The target was a bacterial 2-amino-4-hydroxy-6-hydroxymethyldihydropteridine pyrophosphokinase, an enzyme of folate biosynthesis. The site occupied by the binder combined a largely hydrophobic stretch of β-strands with the end of a helix and neighbouring loops bearing histidine and acidic residues. All structures and outcomes described here came from computation, and no affinity was measured.

The target sequence was: MALVFIGLGSNQGDGSHNLRQAWRDLGLASNTTLLALSSPYLTRPIYKAGWLESGKTLAKQWFTNAVGVLEYRGTPDELLGLLLSIEGGMGRQRGESFDRPVDLDILYFDTLTMETDALTIPHPAIQDRLFVLAPMEELAPEHHHPVLALTTAQMRRNLPPESAGDVRKTHWDERESP

The starting design, a helical minibinder of 74 residues, had the sequence: MTEAERDYEAARRFLERMRRLVRELAERGNLTDEEIERRVLDAIEEAKEEVKGINADAFARFFIREAKREYRRR

The predicted pose of the binder on its target:
């Protein structure tokens, strides 16, 4: 079985609820074992030019992000298929492809390094994203990136100091505690 | 061996150690939920110096739940 870190993000509705539902859905798969889930983090949205051009009213609220750890039996491509299935299932309830309720990313899959048209592992932007590094630091501050040979804590310290205001740790709703 | 490979091996050993504890607790009699939790937390505390690539405390809820579940199955 592989030890896998999953990035979770939501910018719609009740972000905390959405991430917890996605995490539970991952645990329903027979070839997963959920081991740990970070606290939720309120994070400043990063707007892409194409997203703004879609004409959607962007939320003024922060995103909700977390990282989870699971054991997985299967290939990275099979895991990607599972993640896309969960995203699609939750997205069908909303009906808009640009405003999916959750985004699920493979951050690390054991020490594997790979790059295909569909999948890059480790995730290519880990070192640049405080909304990944903050929950990762909660779960694994001394975890080494297999390519960069930097720890989570080191990658976080490499970010501009002004970015610290972009992320706040919060708590899961106690009434829905896992 | 790279630092990342050392992290993974240490994490795997930690998970195996905790699974062994869960089985040992399930085989032992006369434990309360509080005693199961304490033993899991003590084992996590002992493992922290040996496992650097993960925060062992982040796994406490999982192993406490697994230990209680397996104990009740006995």
């Amino acid at each position: 079985m592989a030890l896998v870190f999953i990035g979770l993000g939501s910018n719609q509705g009740d972000g905390s609820h959405n991430l917890r539902q996605a995490w539970r859905d991952l645990g329903l798969a027979s070839n997963t074992t959920l081991l740990a889930l970070s606290s939720p983090y309120l994070t400043r949205p990063i707007y892409k030019a194409g997203w703004l051009e879609s004409g959607k009213t962007l939320a003024k609220q922060w995103f909700t992000n977390a990282v989870g750890v699971l054991e997985y039996r299967g290939t990275p491509d099979e895991l990607l298929g599972l993640l896309l299935s969960i995203e699609g299932g939750m997205g069908r309830q909303r009906g808009e492809s640009f405003d999916r309720p959750v985004d699920l990313d493979i951050l690390y899959f054991d020490t594997l390094t790979m790059e295909t048209d569909a999948l890059t592992i480790p995730h290519p932007a880990i070192q640049d994203r405080l909304f990944v590094l903050a929950p990762m630091e909660e779960l694994a501050p001394e975890h080494h990136h297999p390519v960069l040979a930097l720890t989570t804590a080191q990658m976080r310290r490499n970010l501009p100091p002004e970015s610290a205001g972009d992320v706040r740790k919060t708590h899961w709703d106690e009434r829905e505690s896992p | 061996m790279t630092e990342a490979e050392r992290d993974y091996e240490a994490a795997r050993r930690f998970l195996e150690r905790m699974r062994r504890l869960v089985r040992e607790l399930a085989e032992r009699g006369n434990l309360t939920d509080e005693e199961i939790e304490r033993r899991v937390l003590d084992a996590i505390e002992e493992a922290k110096e040996e496992v650097k690539g993960i925060n062992a405390d982040a796994f406490a809820r999982f192993f406490i739940r697994e230990a209680k579940r397996e104990y009740r199955r006995r």

In the starting model, the binder's first helix ran from the target's loops around Thr111, His144 and Pro146 to its strand residues Leu35 and Glu71. The binder's third helix lay against the strands at Thr33 to Ala36 and Val69, while Asn55, in the preceding binder loop, hydrogen-bonded to the target backbone at Glu138 and Leu139. Each mutation was made in the best design so far, termed the current lead, and compared with it.

The G53Q design was predicted to lose much of its affinity for the target. Gly53, in a binder loop, had only grazed the target's Ala140, Glu142 and His143, and with glutamine the complex could not be modelled reliably. Glycine permits close approach and unusual backbone angles, either of which this loop may have needed. The starting design remained the lead.

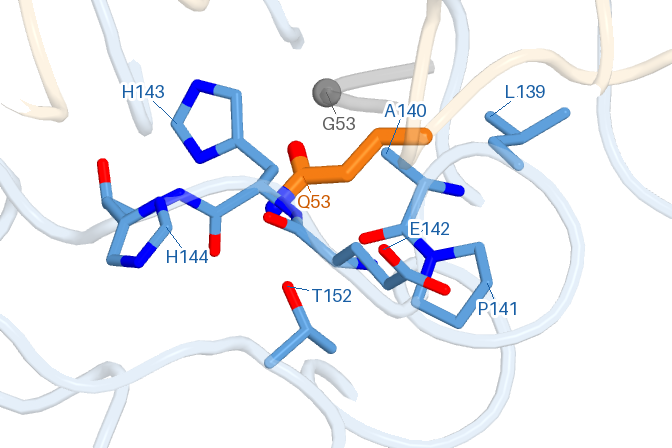
G53Q overlaid on the earlier pose near target Ala140, Glu142 and His143, with the old side chain in gray, the new one in orange and target residues in blue. Each close-up shows one of several predicted models, with close polar atoms joined by dashes; the text goes by what most predictions agree on, which may be fewer bonds.

With F62L, predicted binding fell sharply. Phe62, on the binder's third helix, had rested against the target's Thr33, Leu34 and Leu35, whereas the leucine design had no dependable placement. Leucine is also hydrophobic, so the loss suggested that this strand surface needed the breadth of an aromatic ring.

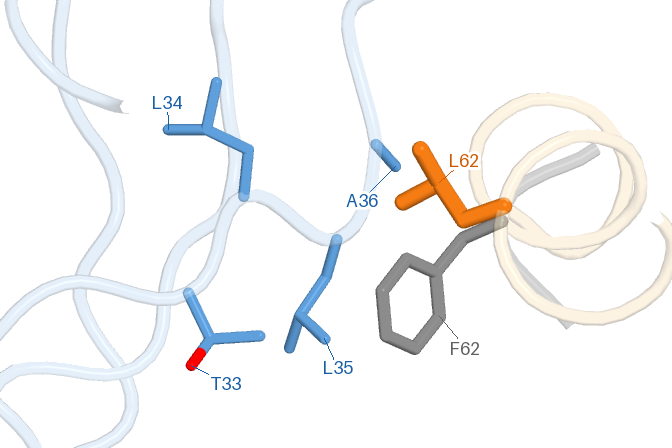
F62L overlaid on the earlier pose, with target Thr33, Leu34, Leu35 and Ala36.

When F59N was assessed, it was computed to bind far less strongly than the current lead. Phe59, one helical turn from Phe62, had covered the target's Leu35, Ala36 and Val69, and no trustworthy binding mode emerged without it. A small polar amide probably left this nonpolar patch exposed while finding few hydrogen-bond partners there.

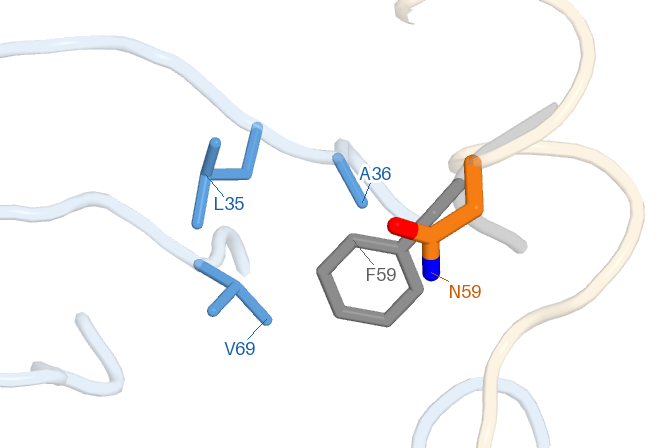
F59N superimposed on the earlier pose beside target Leu35, Ala36 and Val69.

The R19K mutation was judged neutral for predicted binding. Arg19, on the binder's first helix, had formed a salt bridge with the target's Glu71, and lysine preserved it. Elsewhere, binder Tyr8 gained a contact with target Thr111. Either long, positively charged side chain appeared adequate, and with no clear gain the lead kept its arginine.

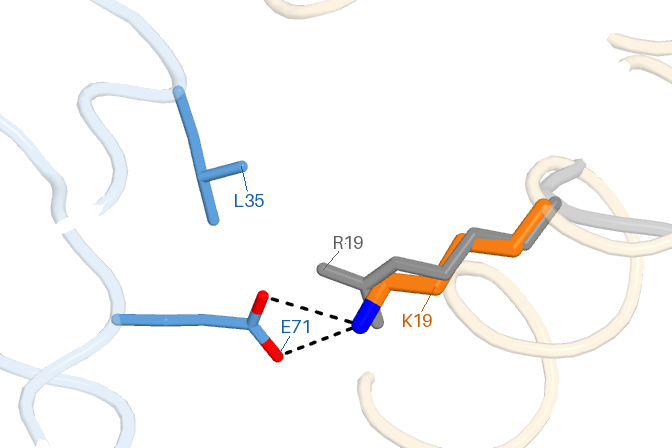
R19K shown with target Leu35 and Glu71.

Placed in the current lead, E5M proved highly unfavorable to modelled binding. Glu5, early in the binder's first helix, had lain against the target's Thr111, and the methionine design could not be positioned with confidence. That single contact did not explain so large a loss, although glutamate may have helped by stabilizing the start of the helix or by suiting a solvent-exposed edge.

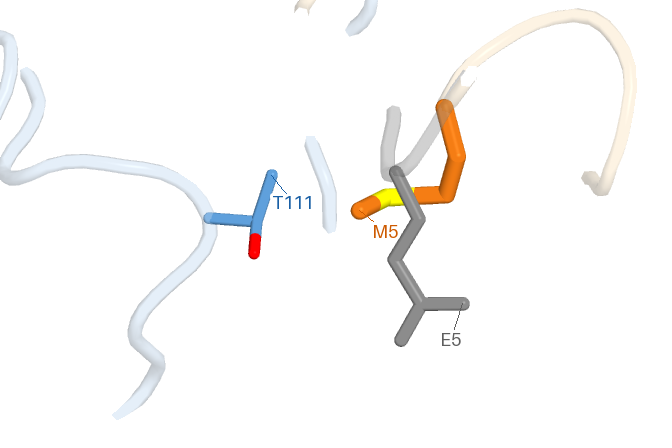
E5M shown next to target Thr111.

According to the prediction, R19N bound the target much worse than the current lead. The salt bridge from binder Arg19 to target Glu71 gave way to an uncertain model of the whole complex. Asparagine is short and uncharged, so the contrast with lysine pointed to a need for positive charge, reach or both.

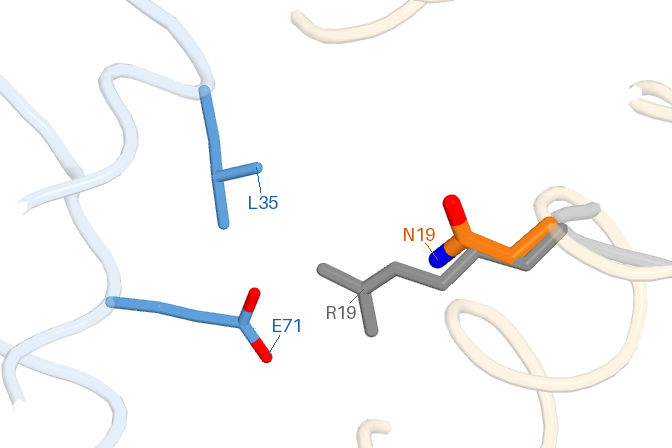
R19N overlaid on the earlier pose near target Leu35 and Glu71.

The E3P design was predicted to gain affinity for the target. Binder Glu3 had packed against the target's His144, and proline did the same, while further along the helix binder Arg12 formed a new salt bridge with target Glu71. Proline is well tolerated in the first turn of a helix, where its ring may have stiffened the backbone and subtly adjusted how the helix sat. This design became the current lead, and all subsequent designs carried Pro3.

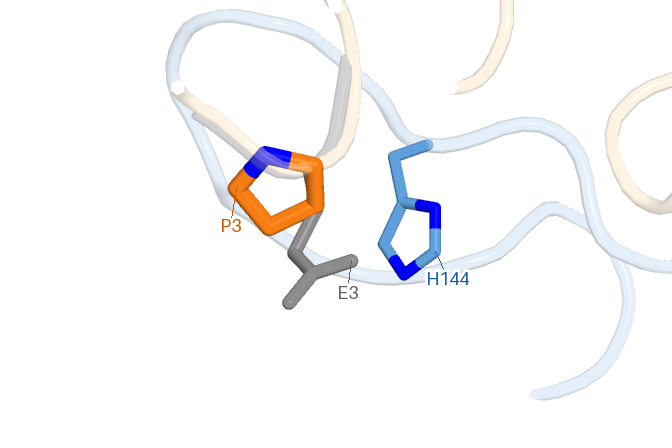
E3P shown alongside target His144.

With R12A, computed binding dropped steeply relative to the new lead. Alanine removed the side chain through which the binder's Arg12 had just paired with target Glu71, and no reliable complex was obtained. Arg19 alone was apparently insufficient, perhaps because this acidic part of the target favored more positive charge, or because Arg12 also supported the binder's own helix.

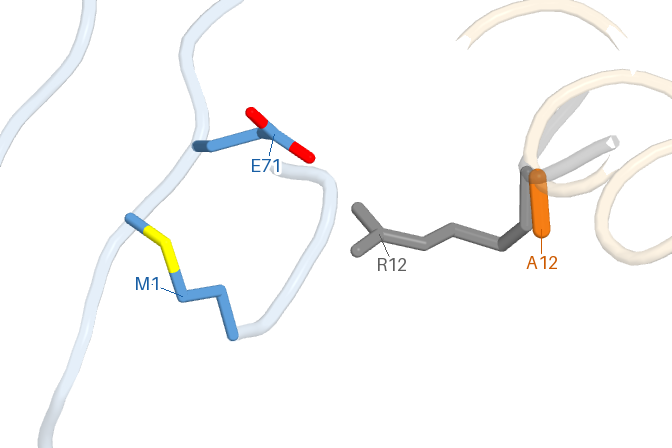
R12A superimposed on the earlier pose, with target Met1 and Glu71.

The A4D design was evaluated next and was expected to bind far more weakly than the current lead. Ala4, on the binder's first helix, had sat against the target's Pro146, but the aspartate design found no convincing orientation. A methyl group suits the nonpolar ring of proline, whereas a carboxylate in the same place would probably be crowded and partly stripped of water.

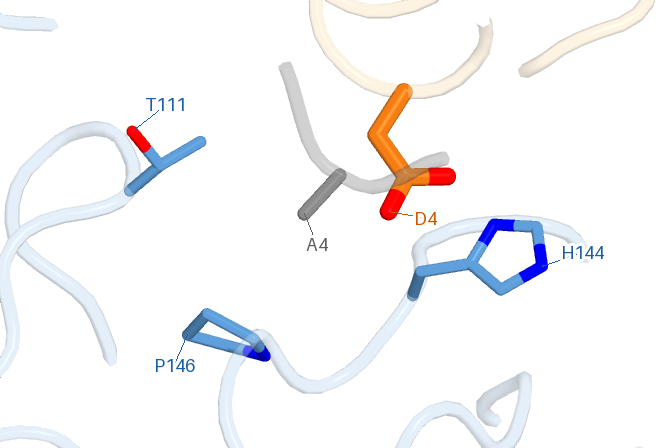
A4D among target Thr111, His144 and Pro146.

The F59Y mutation was classed as strongly destabilizing for the modelled complex. Tyrosine retained the contacts of binder Phe59 with target Leu35 and Ala36 but lost that with Val69, and the salt bridge from binder Arg12 to target Glu71 also disappeared. The added hydroxyl may have fitted poorly against the nonpolar patch, displacing the ring and shifting the binder.

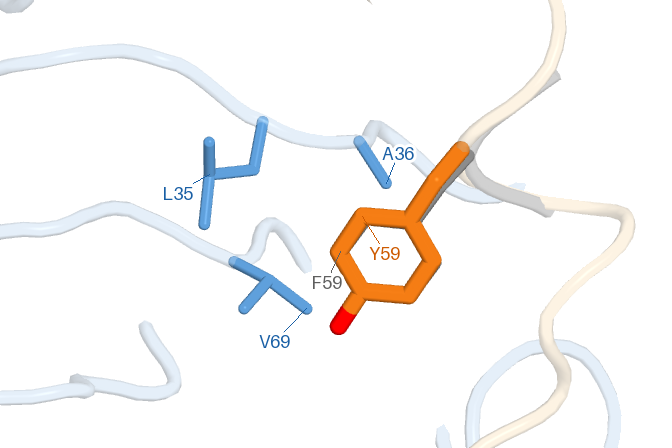
F59Y shown with target Leu35, Ala36 and Val69.

Introduced into the current lead, D7E was markedly unfavorable to predicted binding. Asp7, on the binder's first helix, had packed against the target's His144 and hydrogen-bonded to both its backbone and its side chain. Glutamate kept all of these interactions, and binder Tyr8 even gained a hydrogen bond to target Asp110. The contacts therefore did not account for the result, though the longer, more flexible side chain may have made the same bonds with poorer geometry.

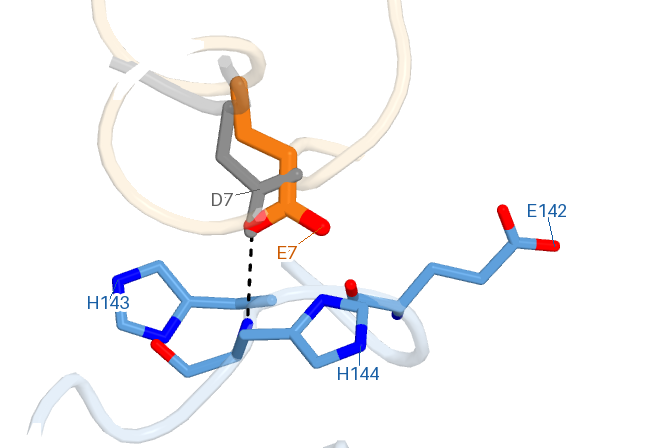
D7E beside target Glu142, His143 and His144.

By the prediction, F59W bound considerably worse than the current lead. Where binder Phe59 had fitted against target Leu35, Ala36 and Val69, tryptophan left the binding mode unresolved, possibly because the indole was too bulky. Together with the asparagine and tyrosine results, this suggested a site closely matched to the size and nonpolar character of a phenyl ring.

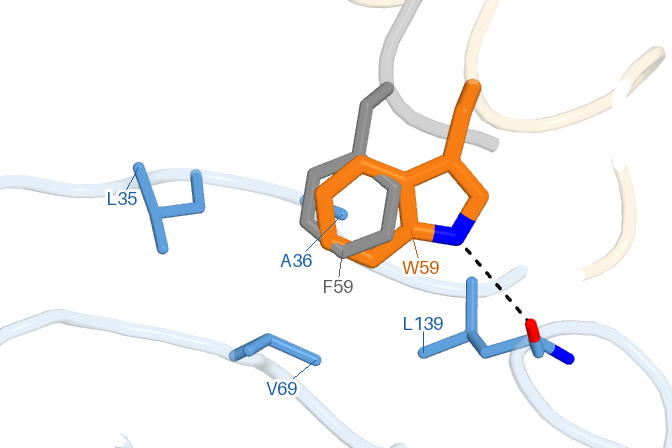
F59W shown with target Leu35, Ala36, Val69 and Leu139.

The L15V design was predicted to retain roughly the affinity of the current lead. Leu15, on the binder's first helix, had packed against the target's Leu35, whereas the shorter valine only brushed Leu35 and Glu71. Binder Gly53 meanwhile gained a backbone-to-backbone hydrogen bond with target His143. Either the leucine contact contributed modestly or the new bond offset its weakening. Leu15 was retained.

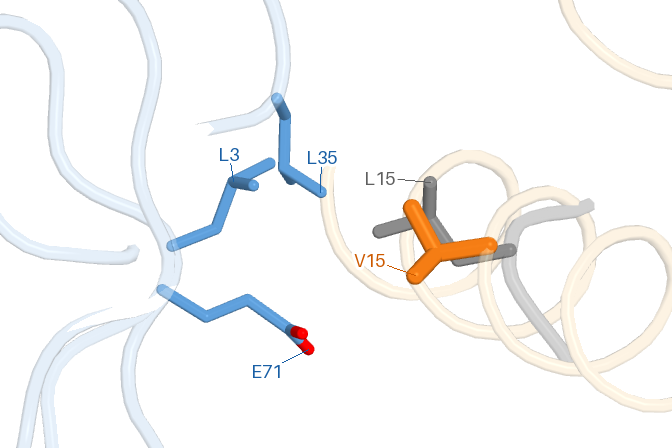
L15V near target Leu3, Leu35 and Glu71.

With R19L, predicted binding declined substantially. The salt bridge made by binder Arg19 was lost, and leucine made only glancing contact with target Glu71. Since neither a polar nor a hydrophobic neutral residue had served here, while lysine had, a positive charge able to reach Glu71 was the likely requirement.

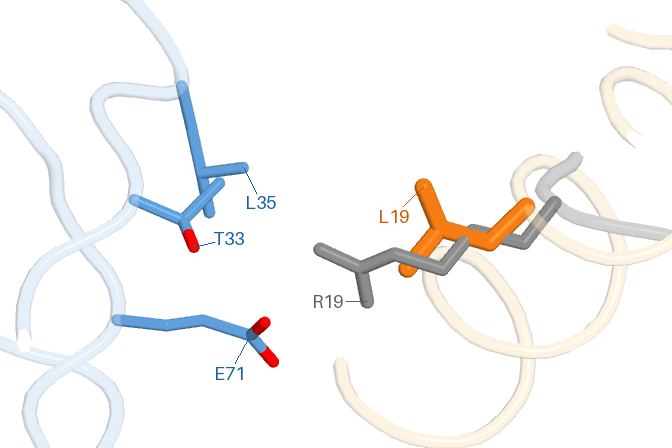
R19L shown with target Thr33, Leu35 and Glu71.

On assessment, A4E was computed to bind much less strongly than the current lead. The close contact between binder Ala4 and target Pro146 was replaced by a complex too uncertain to interpret. Extra length thus did not rescue an acidic residue here, although with only aspartate and glutamate tested, the effects of size and charge could not be separated.

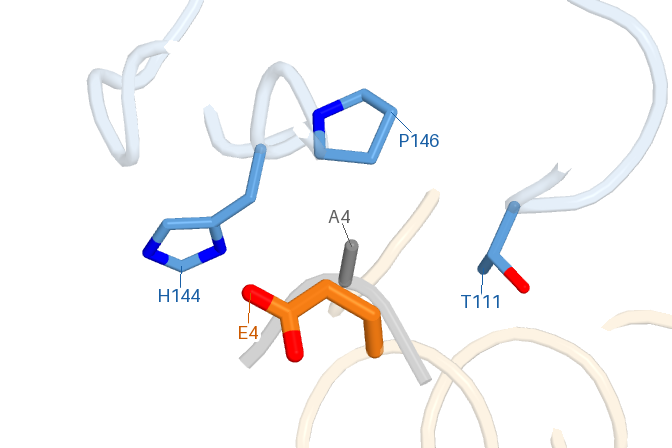
A4E among target Thr111, His144 and Pro146.

The L15Y mutation was found to be severely destabilizing for predicted binding. Binder Leu15 had met the target's Leu35, and with tyrosine no credible arrangement was reached. As valine had been tolerated, the position appeared to accept a smaller aliphatic residue but not a large ring with a polar tip.

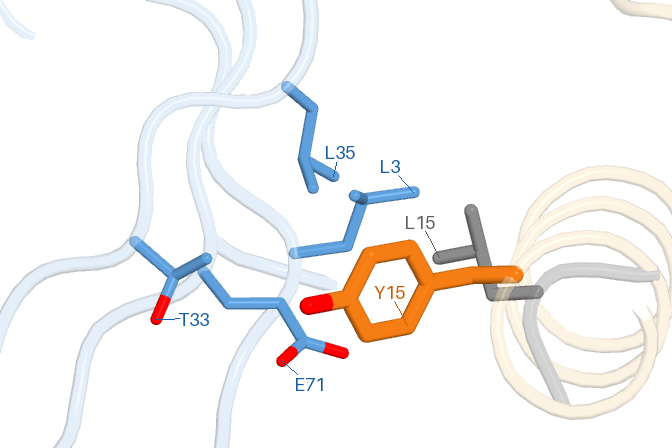
L15Y shown with target Leu3, Thr33, Leu35 and Glu71.

Placed in the current lead, R61P was favorable to predicted binding. Arg61, on the binder's third helix, had made only marginal contact with the target's Glu176. Proline made no persistent target contact, and binder Ala58 ceased to pack against target Leu139, so the contacts did not explain the gain. Proline usually distorts a helix and may have altered how the neighbouring Phe59 and Phe62 were presented, but this remained conjecture. The mutation was carried forward.

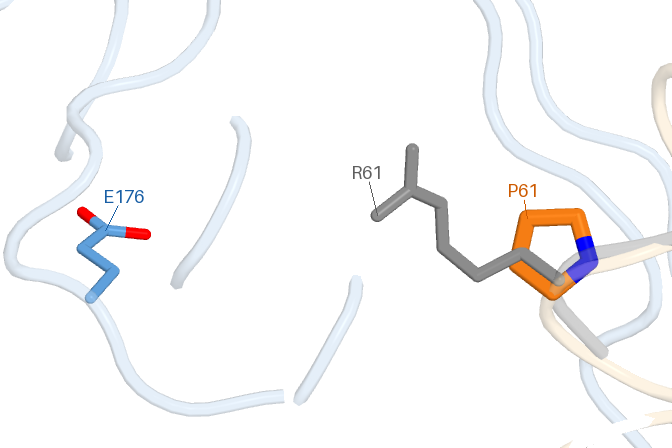
R61P shown with target Glu176.

The best design overall was therefore E3P+R61P, which had a confidently modelled interface and was predicted to bind far better than the starting design. Its sequence was: MTPAERDYEAARRFLERMRRLVRELAERGNLTDEEIERRVLDAIEEAKEEVKGINADAFAPFFIREAKREYRRR

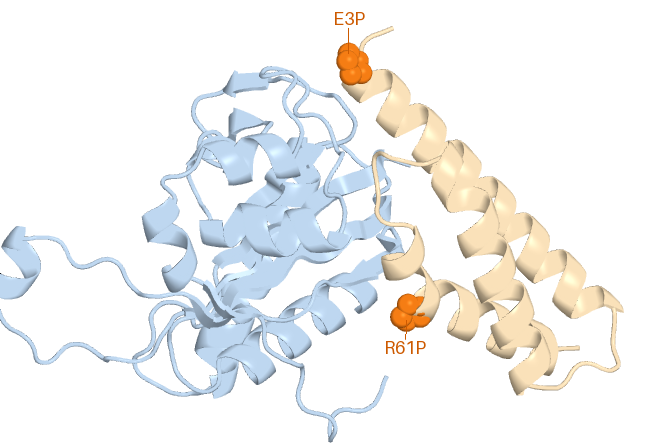
The whole final complex, with the target in pale blue, the binder in pale orange and the side chains changed by E3P+R61P as orange spheres.

Taken together, the predictions favored a binder that covered the target's strands with well-fitted nonpolar side chains: Phe59 on Leu35, Ala36 and Val69, Phe62 on Thr33 to Leu35, and leucine or valine at binder position 15. Target Glu71 called for arginine or lysine at binder position 19, and Arg12 was also worth keeping, although its salt bridge was absent from the final model. At the target's loops, the models favored the short Asp7 bonded to His144, the small Ala4 against His144 and Pro146, Glu5 beside Thr111, and glycine at binder position 53. Binder Tyr8 (on target Leu3, Asp110 and Thr111), Lys52 (on Glu142) and Asn55 (on Glu138 and Leu139) completed the final interface but were never varied. Proline was favored at binder positions 3 and 61, probably through backbone effects. The changes to avoid, by these predictions, were replacing either phenylalanine, removing the positive charge at 12 or 19, placing an acid at 4 or methionine at 5, and enlarging the residues at 7, 15 or 53.